Student: What chemical problem does this site on Claviceps phospholipase A2 pose?

Tutor: It is a mostly helical surface where exposed hydrophobic side chains sit among aspartates and other polar residues. A binder has to cover the greasy parts while accommodating the charges beside them.

Student: Here is the target: MKLQLYVCTLLVAAGAASLEPDTAAVEQQHHENIIRDDIPFVTDAILFNIDLPKFVDDRDHQRPKYLVWTSDGCTDAPDNPFGFNYEPACYRHDFGYNNYRPQGRFTKDNKKRIDDNFKDDLHYQCRGVRGAWACRALANVYYFAVRAFGGKDARRQVRGVNSALLEKYDELVSVYEDEVRKAQALGHLPMHTGSLKEKLDPLRLRVGLSVSKMSEI

And the starting nanobody, numbered sequentially rather than by an antibody scheme: QVQLQESGGGLVQAGGSLRLSCAASGRTDSLNFMGWFRQAPGKEREFVAAILWRATSTKYVDSVKGRFTISRDNSKNTVYLEMNSLKPEDTAVYYCGASDSEDFNTDDPSAYDYWGQGTQVTVSS

Here is the predicted structure of the unmutated complex.
Amino acid sequence: MKLQLYVCTLLVAAGAASLEPDTAAVEQQHHENIIRDDIPFVTDAILFNIDLPKFVDDRDHQRPKYLVWTSDGCTDAPDNPFGFNYEPACYRHDFGYNNYRPQGRFTKDNKKRIDDNFKDDLHYQCRGVRGAWACRALANVYYFAVRAFGGKDARRQVRGVNSALLEKYDELVSVYEDEVRKAQALGHLPMHTGSLKEKLDPLRLRVGLSVSKMSEI
Amino acid sequence: QVQLQESGGGLVQAGGSLRLSCAASGRTDSLNFMGWFRQAPGKEREFVAAILWRATSTKYVDSVKGRFTISRDNSKNTVYLEMNSLKPEDTAVYYCGASDSEDFNTDDPSAYDYWGQGTQVTVSS
Repeated sequence: MKLQLYVCTLLVAAGAASLEPDTAAVEQQHHENIIRDDIPFVTDAILFNIDLPKFVDDRDHQRPKYLVWTSDGCTDAPDNPFGFNYEPACYRHDFGYNNYRPQGRFTKDNKKRIDDNFKDDLHYQCRGVRGAWACRALANVYYFAVRAFGGKDARRQVRGVNSALLEKYDELVSVYEDEVRKAQALGHLPMHTGSLKEKLDPLRLRVGLSVSKMSEI
Repeated sequence: QVQLQESGGGLVQAGGSLRLSCAASGRTDSLNFMGWFRQAPGKEREFVAAILWRATSTKYVDSVKGRFTISRDNSKNTVYLEMNSLKPEDTAVYYCGASDSEDFNTDDPSAYDYWGQGTQVTVSS
């Protein structure tokens, strides 16, 4: 009679710890599935399902913490000399891009969905604003900018700036400037801003600004 | 308050199909998500599927992926569960749940504020 046979039997009983590896594998698979399913589902809830004020509240508390909440706001956006409150919309737009990328979901179609939600959020921020027509016109410039120049990685294409895109951008800026002049005439916006005379548009600088357009102002 | 009414349960042979409906009424404009759960005799209520109320994104338990589809009729405040390739282990009472919670832990029954009465699904072998 060998104690080693008894020890081997105990190792076989501890090898019934194959139940433990099977149990651990099942638990790990459930955690991975929950995490995987929960992350995209919760991302979409926050991005598309809740209103913008609720989004800001969740962002301010980083709720939930496992999502990406970093944002540079409206950095490198079109010039906003009257200070229309677009930052909440920019925060959610950044949230969409910055969460879809690590999730492997930042496709051309999903970028469009995020950008279209950005348009809706920008227009939401124009409610009750003095000079609302100018606010909405600048919102359309912001939307075009992300459609034309933003999220190049979603397209998997080298997109140079072409003259047709710059011409359309400048057309939308001109529409905005016309709405500014109308709002100023009605007393809804101040007369003395930098928007009519001076600053190079930060986005325009990044994508190759026409000097002749700025000199006309 | 929200009221939920399930329908579409019944007896079906293995490999068959059923479509469950959950009609929501009352204060439905505050809802954030709806889900389907099931409970077999002697077992706890288990998550089947969930759908976001506005964004329409969906989530499933692994055992039903590719066989079940949750969907919503935007005009009727109704959520459907299309069940295909049914198996005897799908036999249960199916419950519809709804929540106006800001906690999107949709696979947890405690996240749901409103429940229907349930509908029996029986899959014969």

Tutor: Every structure and outcome we discuss is a model's prediction, a plausible guess rather than a measurement. Each variant is compared with the reference, the best design so far.

Student: What happens with Asn32 to Tyr in CDR1, plus Trp53 to Gln and Ala55 to Met in CDR2?

Tutor: That variant scores below the starting design. Originally, the backbones of Asn32 and Ala55 hydrogen-bond to target Asn49, Trp53 grazes it, and Ala55 rests against target Phe48. The variant cannot be placed reliably, and no single mutation can be blamed.

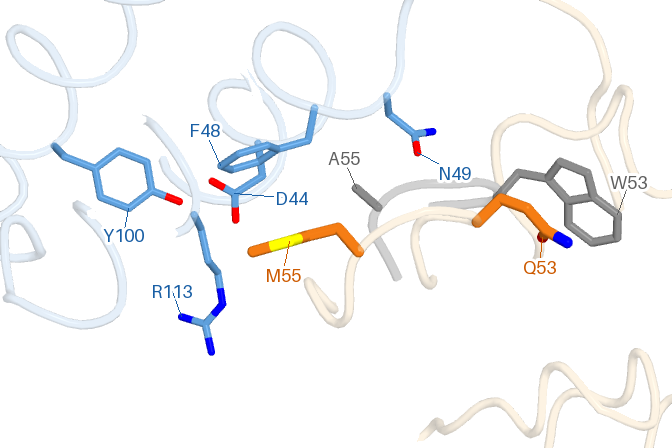
Ala55 to Met and Trp53 to Gln near target Asp44, Phe48 and Asn49, with old side chains gray, new ones orange and target residues blue. Here and below, any dashes link polar atoms that lie close in one sampled model; the description keeps to bonds found in a majority of the models.

Student: And Asp107 to Arg, in CDR3?

Tutor: It outperforms the reference in silico and is carried forward. Asp107 sits near the like charge of target Asp38, whereas arginine forms a salt bridge with it and lies against target Ile34. Turning repulsion into attraction probably explains the gain. Binder Asn32 also adds a hydrogen bond to Asn49.

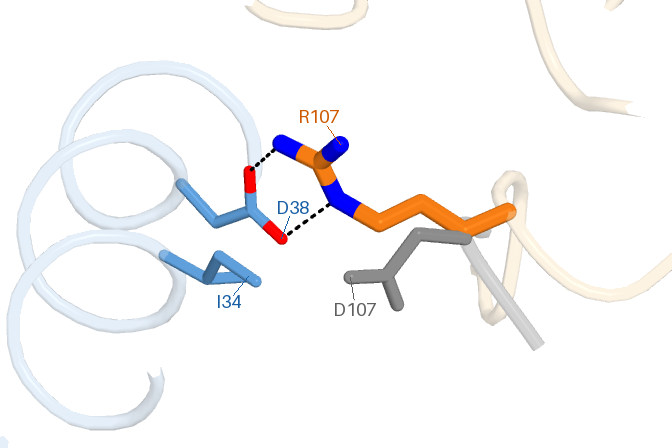
Asp107 to Arg with target Ile34 and Asp38.

Student: What about Asn32 to Leu?

Tutor: It scores about level, so Asn32 stays. Leucine keeps the backbone bond to target Asn49 but trades the other hydrogen bond for contact with target Ile50, which binder Phe104 loses. These changes may cancel.

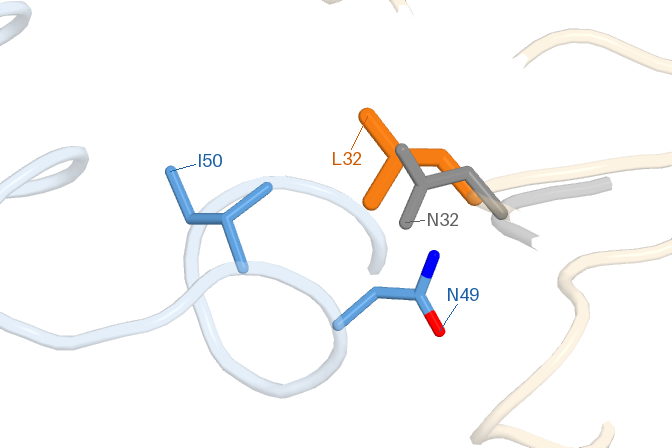
Asn32 to Leu with target Asn49 and Ile50.

Student: Leu52 to Arg, in CDR2?

Tutor: That scores far below the reference. Leu52 nestles among target Phe41, Asp44, Ala45 and Asn49; with arginine, no dependable pose emerges. A long, charged side chain presumably fits this partly hydrophobic spot poorly, despite the nearby aspartate.

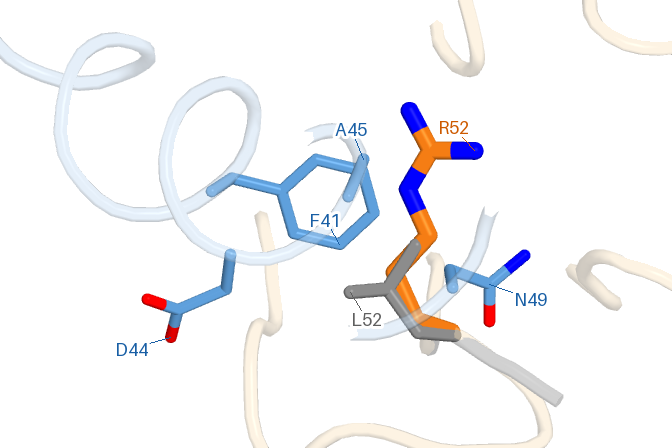
Leu52 to Arg, overlaid on the reference pose, with target Phe41, Asp44, Ala45 and Asn49.

Student: How does Ala55 to Asp fare?

Tutor: It underperforms badly in silico. In this reference, alanine only brushes target Phe48 and Asn49, and the variant has no trustworthy placement. There may be little tolerance here for anything larger, especially an acid near target Asp44.

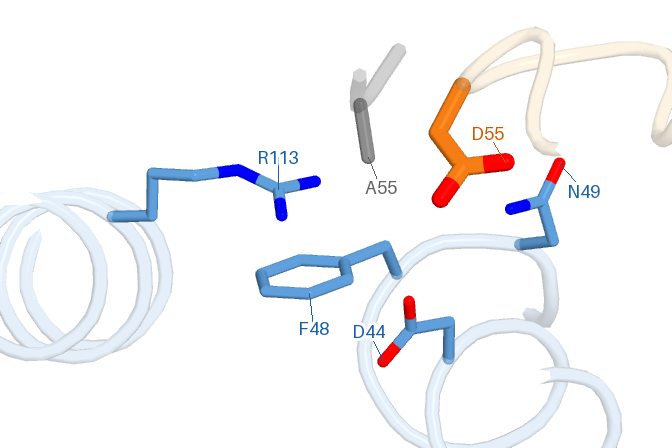
Ala55 to Asp with target Asp44, Phe48, Asn49 and Arg113.

Student: Suppose we combine Ser57 to Thr in CDR2 with Glu102 to Tyr and Thr106 to Val in CDR3?

Tutor: Together they score above the reference, and all three are kept. Thr57 preserves serine's hydrogen bond to target Asp44 and its contact with Phe41. Tyr102 touches target Lys54, as glutamate did, and also reaches Ile50. Val106 offers Phe41 a methyl in place of threonine's hydroxyl. Better hydrophobic coverage is a plausible reason, but the credit cannot be divided.

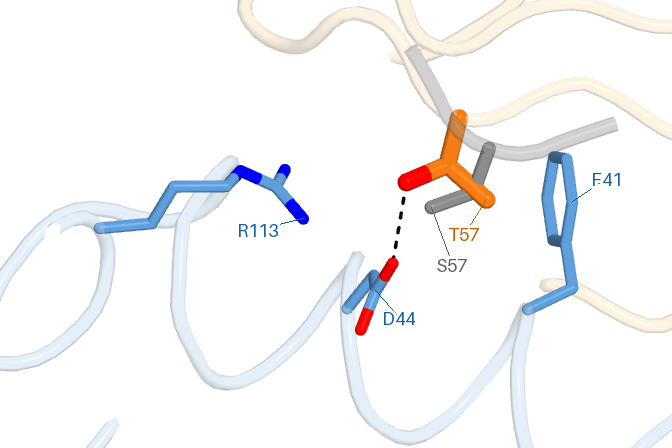
Ser57 to Thr with target Phe41, Asp44 and Arg113.

Student: What does Phe104 to Lys do, in CDR3?

Tutor: The variant falls far below the reference. The ring covers target Ala45 and Ile50, while lysine finds no lasting partner and the nanobody shifts. New contacts appear elsewhere, but apparently cannot replace that nonpolar anchor.

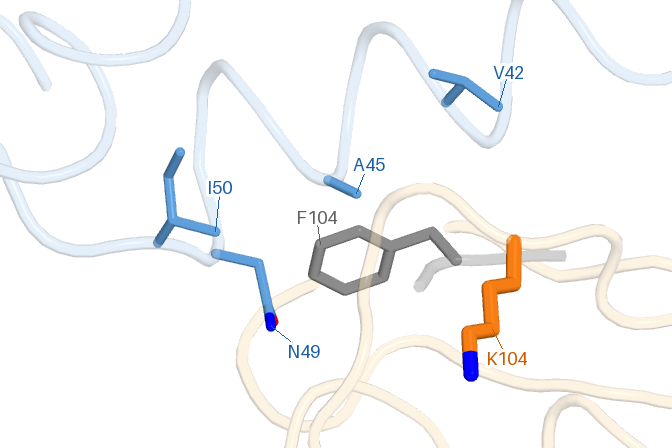
Phe104 to Lys with target Val42, Ala45, Asn49 and Ile50.

Student: And next door, Asn105 to Pro?

Tutor: In silico, it underperforms by a wide margin. Asparagine skims target Asp38, and proline meets Ile34. Despite some added contacts, binder Leu52 and Arg54 lose interactions with target Asn49, and Phe104 leaves Ala45. Proline's rigid backbone may reshape the loop and disturb the wider fit.

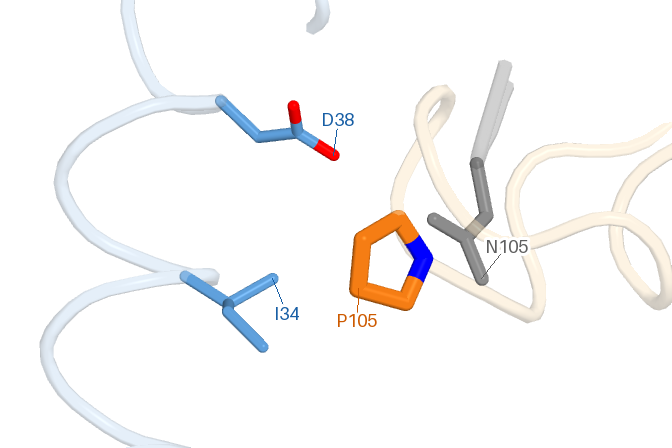
Asn105 to Pro with target Ile34 and Asp38.

Student: Thr56 to Asp, in CDR2?

Tutor: The two score about the same, so threonine remains. It only just reaches target Arg113, and aspartate makes no persistent contact. An opposite charge nearby does not guarantee a salt bridge.

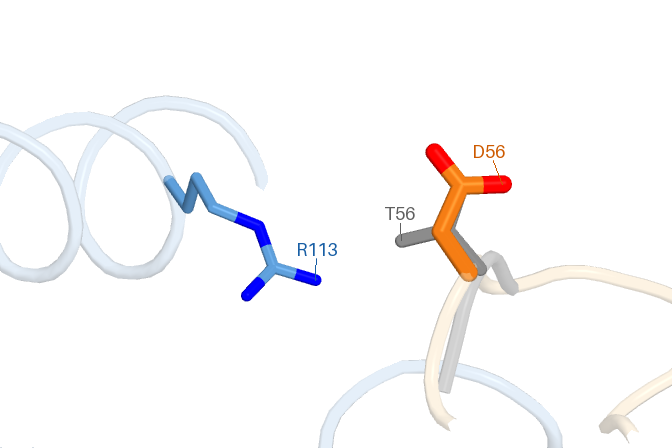
Thr56 to Asp with target Arg113.

Student: What about Asn32 to Leu on the present reference?

Tutor: Here it scores below. Leucine again retains only the backbone bond to target Asn49, but now gains no contact with Ile50, and binder Trp53 loses its backbone bond to Asn49. The same mutation seems to cost more when nothing compensates.

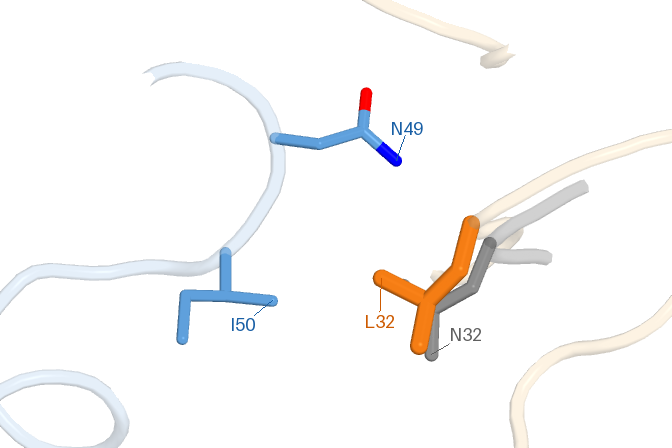
Asn32 to Leu with target Asn49 and Ile50.

Student: Lys59 to Leu, in CDR2?

Tutor: This outperforms the reference in silico and replaces it. Lysine makes a salt bridge with target Asp38 and a hydrogen bond to the Asp37 backbone, and touches Phe41. Leucine gives up both polar bonds but fits against all three residues. Elsewhere, binder Ala50 meets Phe41, Lys65 pairs with Asp37, and Arg107 reaches Ile35. Snugger packing probably outweighs the lost bonds.

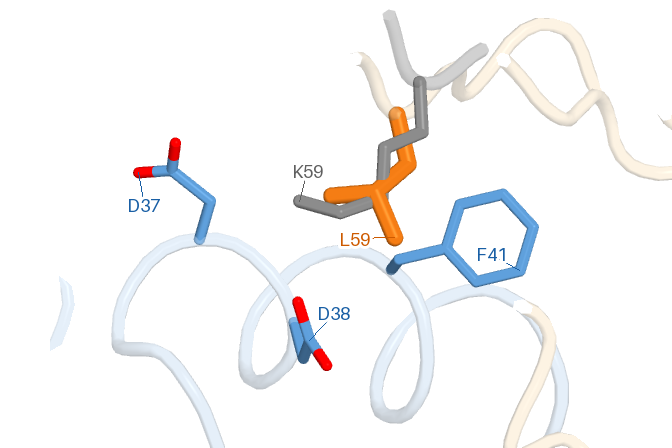
Lys59 to Leu with target Asp37, Asp38 and Phe41.

Student: How about Thr56 to Asp, Thr58 to Trp and Tyr102 to Asp together?

Tutor: The combination scores below the reference. Positions 56 and 58 stay at the fringe of target Arg113 and Phe41, respectively. Asp102 gains a salt bridge with Lys54 but loses tyrosine's contact with Ile50, and the new Ala50 and Arg107 contacts disappear. Lost hydrophobic coverage may be responsible, though neither Trp58 nor Asp102 is tested alone.

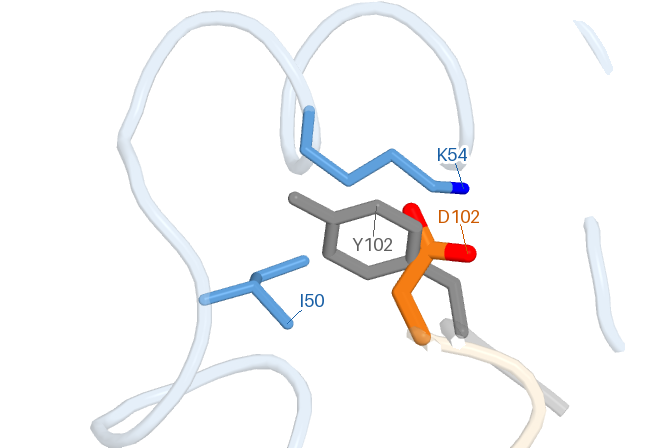
Tyr102 to Asp with target Ile50 and Lys54.

Student: And Thr56 to Ser?

Tutor: It scores on a par, leaving the reference unchanged. Either side chain merely grazes target Arg113, so the methyl group seems to matter little.

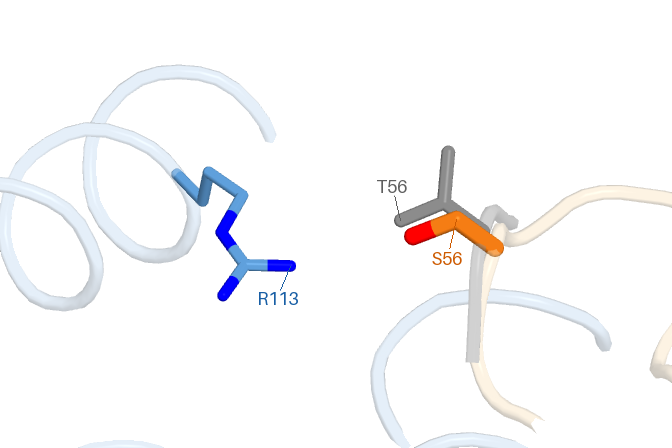
Thr56 to Ser with target Arg113.

Student: What happens with Leu59 to Phe?

Tutor: It ends up far below the reference. Leucine fits against target Asp37, Asp38 and Phe41, but phenylalanine yields no credible pose. The rigid ring is probably too bulky for that space.

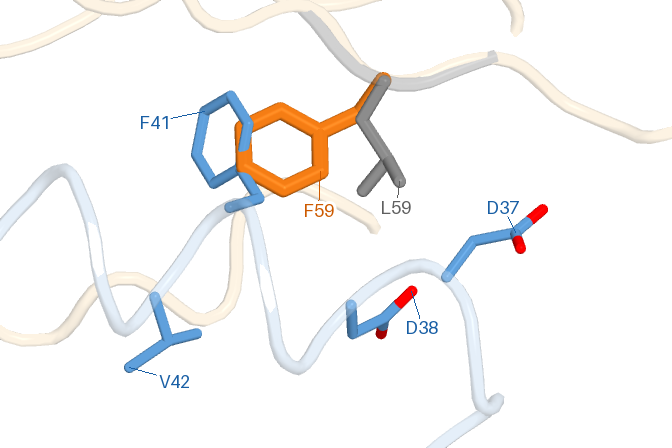
Leu59 to Phe, overlaid on the reference pose, with target Asp37, Asp38, Phe41 and Val42.

Student: Which design is best overall?

Tutor: The one carrying Thr57, Leu59, Tyr102, Val106 and Arg107. It scores far above the start, with a confidently predicted interface: QVQLQESGGGLVQAGGSLRLSCAASGRTDSLNFMGWFRQAPGKEREFVAAILWRATTTLYVDSVKGRFTISRDNSKNTVYLEMNSLKPEDTAVYYCGASDSYDFNVRDPSAYDYWGQGTQVTVSS

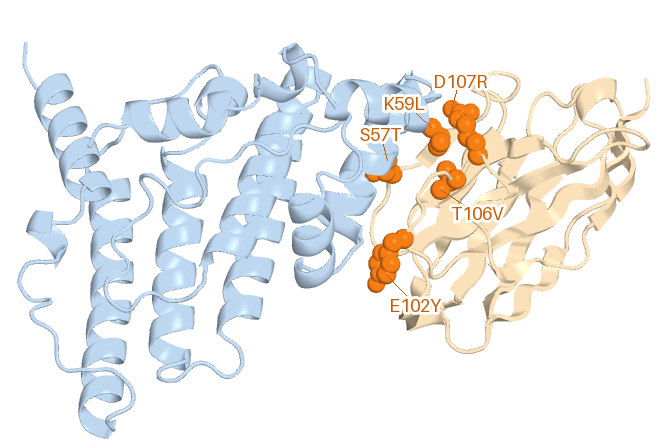
The final complex, with the target pale blue, the binder pale orange and the changed side chains as orange spheres.

Student: So what does this target want from a binder?

Tutor: The predictions favor nonpolar coverage of target Phe41, Ala45 and Ile50. On the binder, that means leucine at 52 and 59 and an aromatic ring at 104, supported by Thr57, Tyr102 and Val106, which succeed as a group. Around this core, they favor arginine at 107 facing target Asp38, framework Lys65 paired with Asp37, a hydroxyl at 57 for Asp44, and hydrogen bonds to Asn49 from Asn32 and the CDR2 backbone. Position 56 tolerates the small polar residues tried.

They disfavor positive charge at 52 or 104, aspartate at 55 or 107, proline at 105 and phenylalanine at 59. A salt bridge appears useful where it relieves repulsion, but less valuable than well-fitting hydrophobic contact where the two compete.